Student: The surface this nanobody covers is mostly helical, with some strand and loop, and belongs to a RelE/ParE family toxin from a Phenylobacterium type II toxin-antitoxin system.

The target is: MAYRFSRKAAEDLENLYLYGAATFGVARAELYVAGLVEALEFLSHFPMAARARPELGPATRGHPYRSHIIFYRPDGANIFIQRIRHGGEDWQTIDA

The starting nanobody, numbered sequentially rather than by an antibody scheme, is: QVKLQQSGGGLVQPGGSLRLSCAASESALSASSVGWYRQAPGNQRELVATILGRVPEWYADSVKGRFTISRDNAKNTVYLQMNNLEPGDTAVYYCNLKTARPGLKRIDYWGQGTQVTVSS

Computed backbone of the complex, before any changes:
């Protein structure tokens, strides 16, 4: 794969899927995450596309996707997904 | 109540392959996160791989490129294909299924465990 998840980002994705499946149904949750995966693929090809967020960490960038924000950093030929946070959350720190 | 029945472990030489199976008693896989954990003697249980429905797989660095998680929703079964096995892969492997219900706490279900031993 052209991207890797931190342990915390993998948990973030698991939580948003389980919440979405329970709340809106499996079909909507799968579509939401499929679009998120498309965003990850895009970022892996254009790792500098998202806005730099140096206040959140060295080399950290944030890419909005629907109601979430994908926080990542470039990582050689790949990208490293640090967190996937809900846009309405207070994310003054990124600790992945 | 979901029950998870594991199979497929055993003794194998280094470089060999095994496929672990985890059969769920109900068709709950499509609404669930599924993972494989392992625990070697004297160590804490560690996450090896996870899969969310049809969407991205996550692998621990120690197994990436060698292990593949997959699921067959028609058979309510999750698999872990383990290739190029090393002595460090020796452990008891557990499958785990996580579900969520609106307004309720998450529920974790665990398989009974399956021994994998890699020894020449």

Tutor: All structures and binding effects here are computed, and none has been tested experimentally. Initially, the binder's CDR2 lies against target F5, L13, Y17 and E30, while CDR1 and CDR3 meet target E14 and L18. Each trial mutates the template, the best binder so far.

Student: Rate L52I+W58R as positive, negative, or null for affinity.

Tutor: Null, most likely. In CDR2, isoleucine keeps leucine's packing against target L13, E14 and Y17. Arginine loses tryptophan's packing and its hydrogen bond to the target F5 backbone. A new salt bridge from binder R71 to target E30 may compensate.

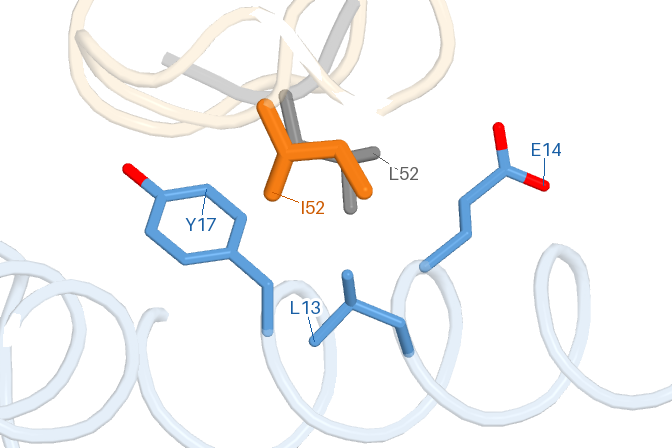
L52I is shown beside target L13, E14 and Y17, with the old side chain gray, the new orange and target residues blue. Throughout, dashed lines are the polar contacts of just the one model drawn; the discussion ignores those that don't recur across predictions.

Student: Would you expect L52K+R54K to destabilise the complex?

Tutor: Yes, it is likely destabilised greatly. No reliable pose emerges, so the new contacts are unknown. Lysine at 52 plausibly puts charge where leucine covers hydrophobic surface, though replacing binder R54, which pairs with target E30, could also matter.

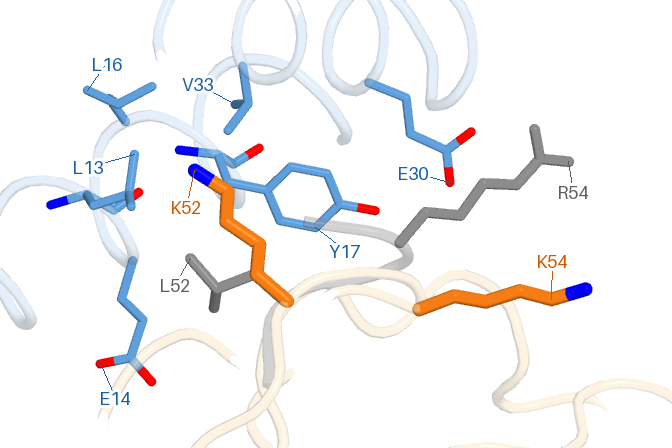
L52K+R54K is laid onto the template's pose, near target L13, E14, Y17 and E30.

Student: Estimate whether S32R+R101S improves, impairs, or maintains binding.

Tutor: It likely maintains binding. Before and after, CDR1 position 32 only grazes target Y17 and L18, and CDR3 position 101 only grazes target A22. Binder S30 loses its backbone hydrogen bond to target Y17 without evident cost.

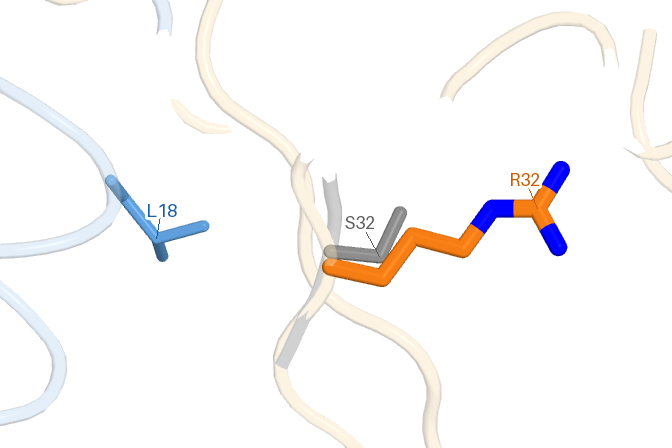
S32R is shown beside target L18.

Student: Is L52I+P56F predicted to strengthen or weaken binding?

Tutor: It is predicted to strengthen binding greatly, and becomes the template. Proline at CDR2 position 56 hardly reaches target V37, whereas phenylalanine rests against target F5, L13 and V37. Position 52 keeps the same partners. Covering that hydrophobic patch with a ring probably helps, but the two mutations are not separated here.

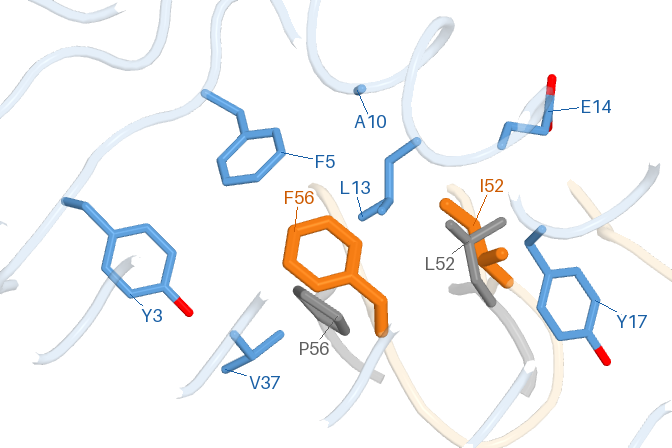
L52I+P56F is shown with target F5, L13, E14, Y17 and V37.

Student: Is binding enhanced by S30I+R54K?

Tutor: No, predicted binding is essentially unaltered. CDR1 position 30 trades a backbone hydrogen bond to target Y17 for packing against target V26. CDR2 position 54 trades its salt bridge with target E30 for a backbone hydrogen bond, suggesting the bridge is replaceable.

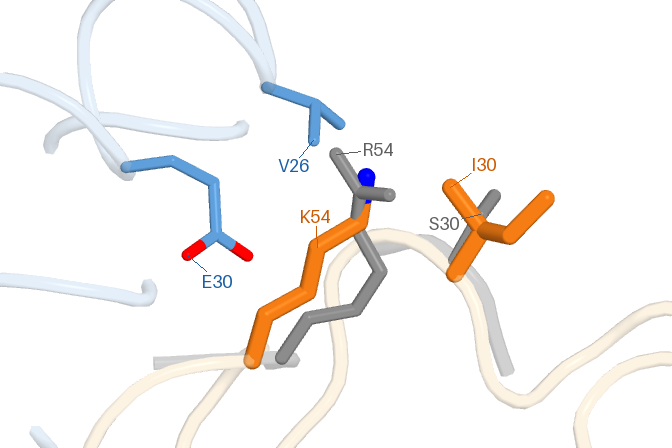
S30I+R54K is shown with target V26 and E30.

Student: How would you rate R54H+A100M for affinity: positive, negative, or null?

Tutor: Null, most likely. Histidine replaces the salt bridge to target E30 with hydrogen bonds. In CDR3, methionine extends alanine's contact with target L18 to Y19 and A22. Meanwhile, binder S33 loses target L18 and binder F56 loses target V37, perhaps cancelling any gain.

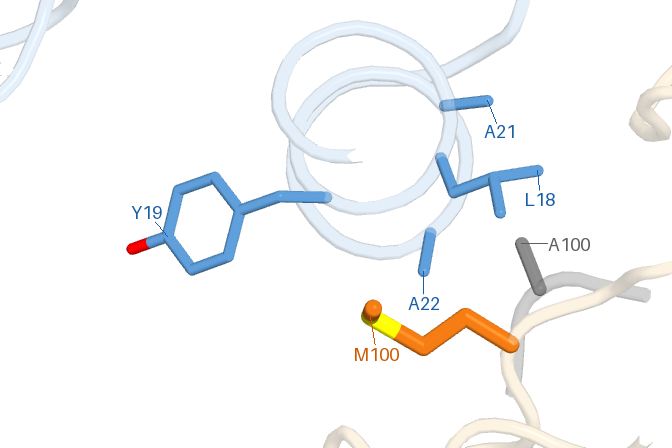
A100M is shown with target L18, Y19 and A22.

Student: Would you expect T50A+F56M to destabilise the complex?

Tutor: Yes, it is likely destabilised. Of phenylalanine's target partners F5, L13 and V37, methionine keeps only L13, so a flexible chain seems a poor substitute for the broad ring. Alanine at CDR2 position 50 also gives up threonine's faint contact with target E14.

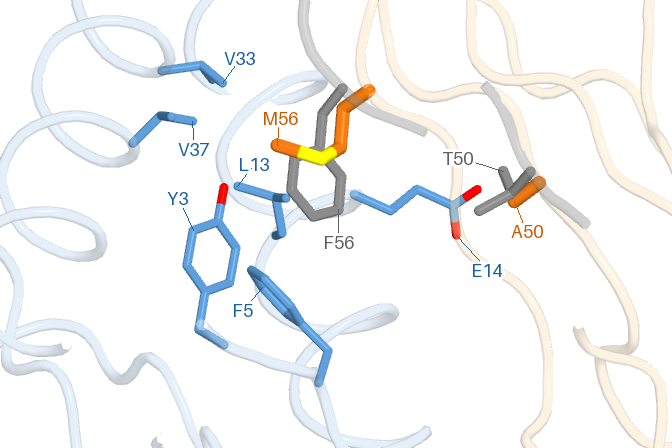
T50A+F56M is shown with target F5, L13, E14 and V37.

Student: Estimate whether F56P+R106H improves, impairs, or maintains binding.

Tutor: It likely impairs binding severely. Proline has no lasting contact with the hydrophobic patch, and nearby binder W58 loses its hydrogen bond to target F5. In CDR3, histidine stays against target L18 but lacks arginine's hydrogen bond to target N15. Both mutations may contribute.

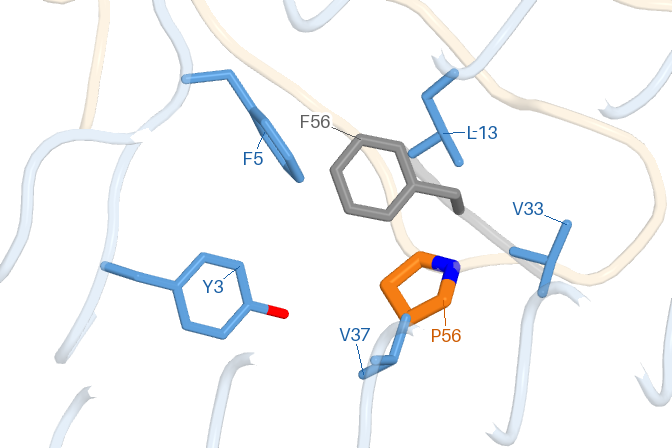
F56P is shown with target F5, L13 and V37.

Student: Is I52L+V55I predicted to strengthen or weaken binding?

Tutor: It is predicted to weaken it. Both CDR2 positions keep their target partners: L13, E14 and Y17 for 52, and E30 and V33 for 55. Binder W58 loses its packing against target R7. These contacts explain little, though side-chain shape may affect how the loop sits.

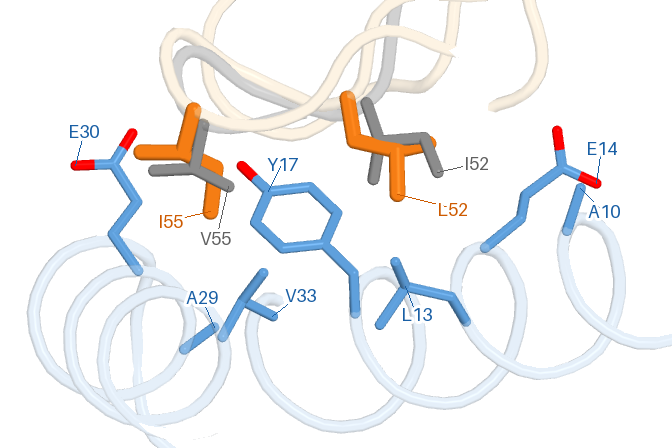
I52L+V55I is shown with target L13, E14, Y17, E30 and V33.

Student: Is binding enhanced by A31G+R54N?

Tutor: Yes, predicted binding is enhanced, and this becomes the template. Asparagine still lies against target E30, with a backbone hydrogen bond replacing the salt bridge. Glycine in CDR1, like alanine, only skims target Y17, L18, A21 and V26. The contacts do not reveal which mutation helps, or why.

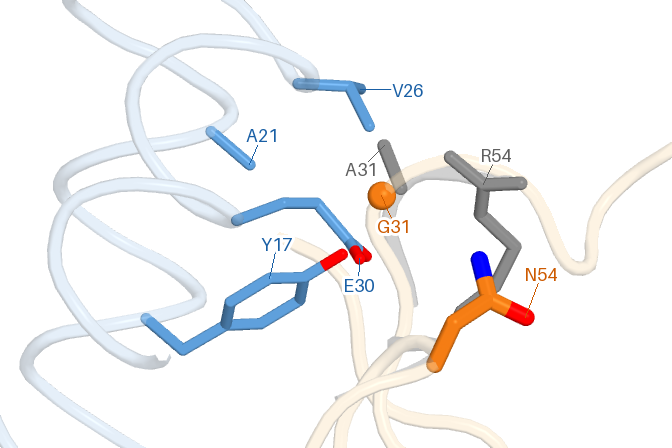
A31G+R54N is shown with target Y17, A21, V26 and E30.

Student: Rate S30D+F56S as positive, negative, or null for affinity.

Tutor: Negative, most likely. Binder position 30 remains at the fringe, near target V26. At 56, small, polar serine cannot reproduce phenylalanine's packing against target F5 and L13, which seems the likelier cause.

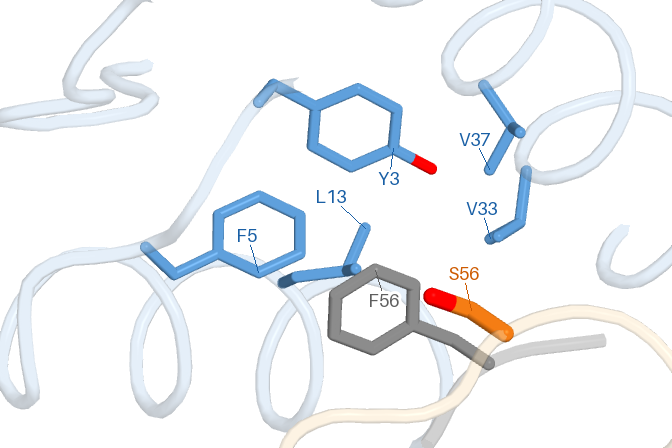
F56S is shown with target F5, L13, V33 and V37.

Student: Would you expect S33N+N54R to destabilise the complex?

Tutor: Yes, it is likely destabilised. In CDR1, serine hydrogen-bonds to the target E14 side chain, while asparagine bonds to its backbone and adds packing against target Y17 and L18. Arginine keeps the contacts at 54, but binder V55 loses target E30. Since arginine also reverses part of the previous improvement's pair, either mutation could be responsible.

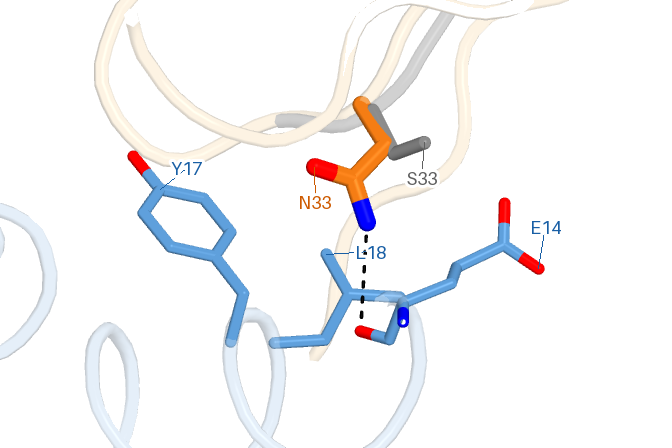
S33N is shown with target E14, Y17 and L18.

Student: Estimate whether I52V+N54K improves, impairs, or maintains binding.

Tutor: It likely maintains binding. Valine, branched at the beta carbon like isoleucine, still meets target L13, E14 and Y17. Lysine preserves asparagine's backbone hydrogen bond and packing with target E30, so position 54 appears tolerant.

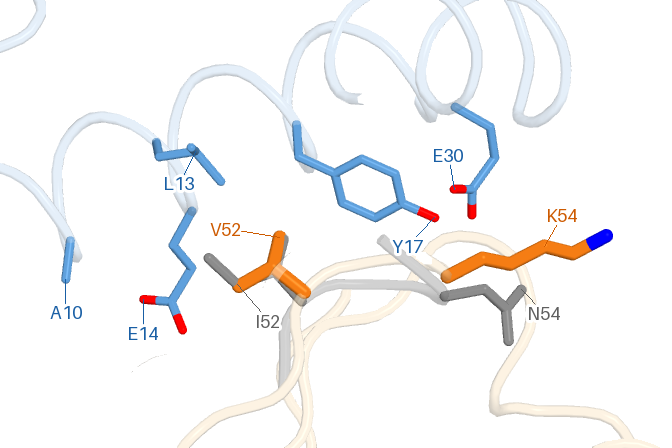
I52V+N54K is shown with target L13, E14, Y17 and E30.

Student: Is T50N+P102M predicted to strengthen or weaken binding?

Tutor: Neither; predicted binding stays about the same. Asparagine, like threonine, only brushes target E14, and methionine in CDR3 loses proline's slight touch on target A22. Neither original residue seems to contribute much.

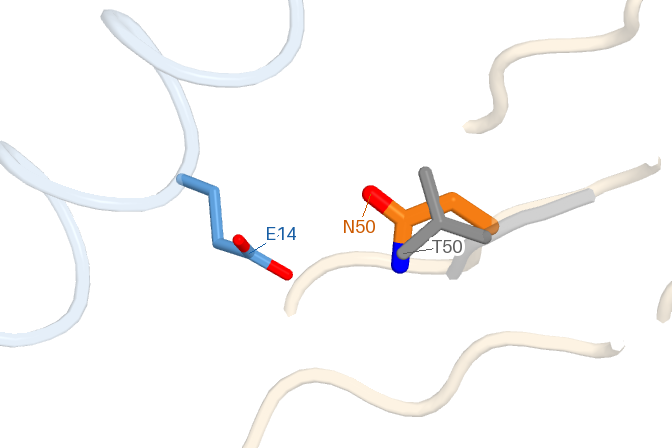
T50N is shown beside target E14.

Student: Is binding enhanced by K98R+T99R?

Tutor: No, it is expected to be essentially unaltered. CDR3 position 98 goes from packing against target E14 to a salt bridge with it, while 99 stays marginal beside target L18. The cost of stripping water from the charges may offset their attraction.

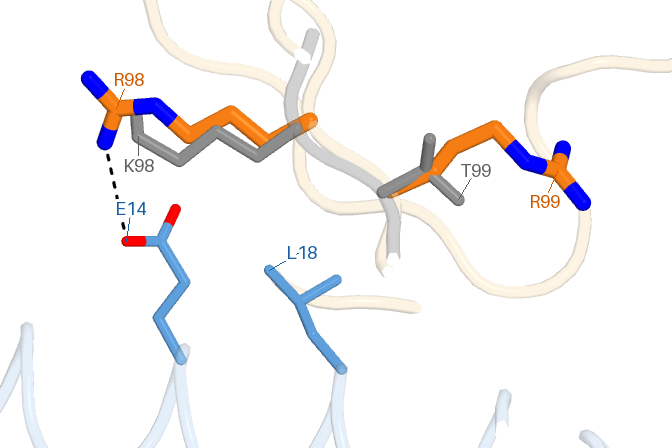
K98R+T99R is shown with target E14 and L18.

Student: Is I52W+N54K positive, negative, or null for affinity?

Tutor: Strongly negative, most likely. Tryptophan adds target V33 to isoleucine's partners, but binder V55 loses target E30 and V33, and binder W58 loses its hydrogen bond. Lysine keeps only the backbone bond to target E30. Since N54K is tolerated alongside valine, tryptophan's bulk probably displaces CDR2.

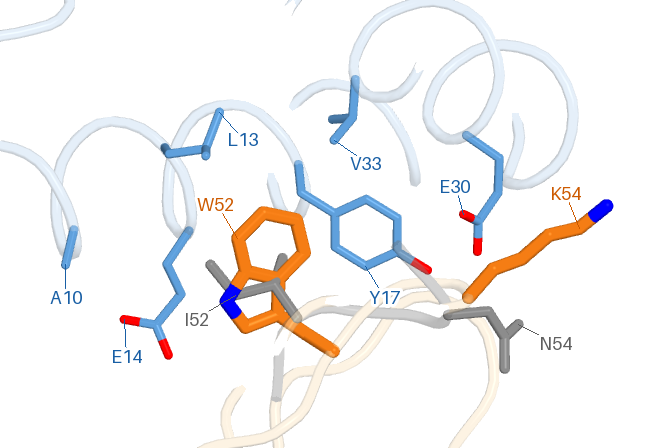
I52W+N54K is shown with target L13, Y17, E30 and V33.

Student: Would you expect S32R+I52K to destabilise the complex?

Tutor: Yes, it is likely destabilised severely. Lysine keeps isoleucine's partners and even forms a salt bridge with target E14, but binder V55 and R106 lose packing. S32R remains peripheral and is tolerated in its earlier pairing, so burying charge beside target L13 and Y17 is the probable problem.

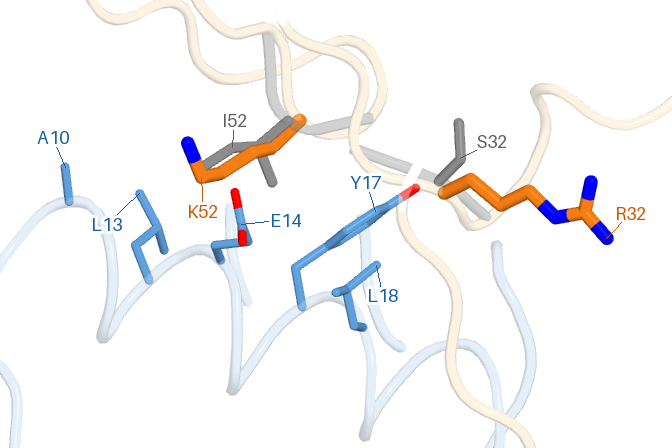
S32R+I52K is shown with target L13, E14, Y17 and L18.

Student: Estimate whether S33D+W58F improves, impairs, or maintains binding.

Tutor: It likely impairs binding. Aspartate loses serine's hydrogen bond to target E14 and sets a like charge beside it. Phenylalanine keeps target F5 and A10, but loses target R7 and lacks the indole NH that bonds to the F5 backbone. Either change could account for the decline.

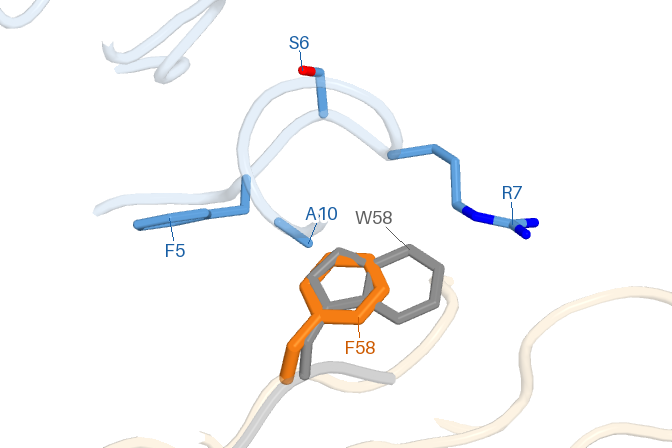
W58F is shown with target F5, R7 and A10.

Student: Is G53R+P102V predicted to strengthen or weaken binding?

Tutor: It is predicted to weaken it. Where the old residues make little contact, arginine in CDR2 forms a salt bridge with target E30 and valine packs against target A22. However, binder N54 loses its backbone bond to E30 and binder V55 its packing there, so arginine may be displacing its neighbours.

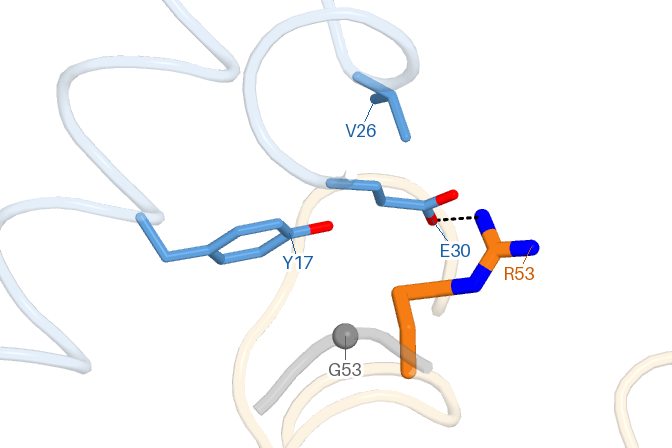
G53R is shown with target Y17, V26 and E30.

Student: Which design comes out best overall?

Tutor: The template carrying A31G+L52I+R54N+P56F, which has a confidently modelled interface and is predicted to bind far better than the start.

Its sequence is: QVKLQQSGGGLVQPGGSLRLSCAASESALSGSSVGWYRQAPGNQRELVATIIGNVFEWYADSVKGRFTISRDNAKNTVYLQMNNLEPGDTAVYYCNLKTARPGLKRIDYWGQGTQVTVSS

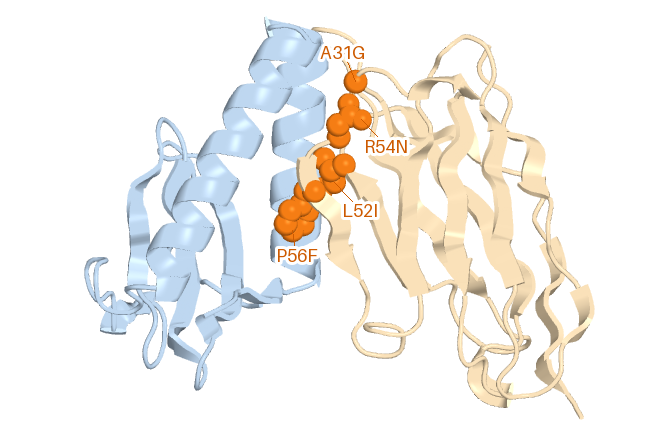
The final complex is shown with the target pale blue, the binder pale orange and side chains that differ from the start as orange spheres.

Student: What does this target want from a binder?

Tutor: The predictions favor an interface centred on a hydrophobic CDR2, although paired mutations leave individual roles partly inferred. Binder position 56 does best with phenylalanine against target F5 and L13, while designs with methionine, serine or proline fare worse. Position 52 suits compact isoleucine or valine against target L13, E14 and Y17.

Around them, binder V55 covers target E30 and V33, and binder N54 meets E30 from a position that accepts several polar residues. Binder S33 hydrogen-bonds to target E14 and binder W58 to the target F5 backbone, though neither is shown to be indispensable. CDR3 adds packing against target E14 and L18.

The predictions argue against lysine or tryptophan at 52 and, more tentatively, against asparagine or aspartate at 33 and arginine at 53. They favor preserving the fit of CDR2 over adding salt bridges to the target's glutamates.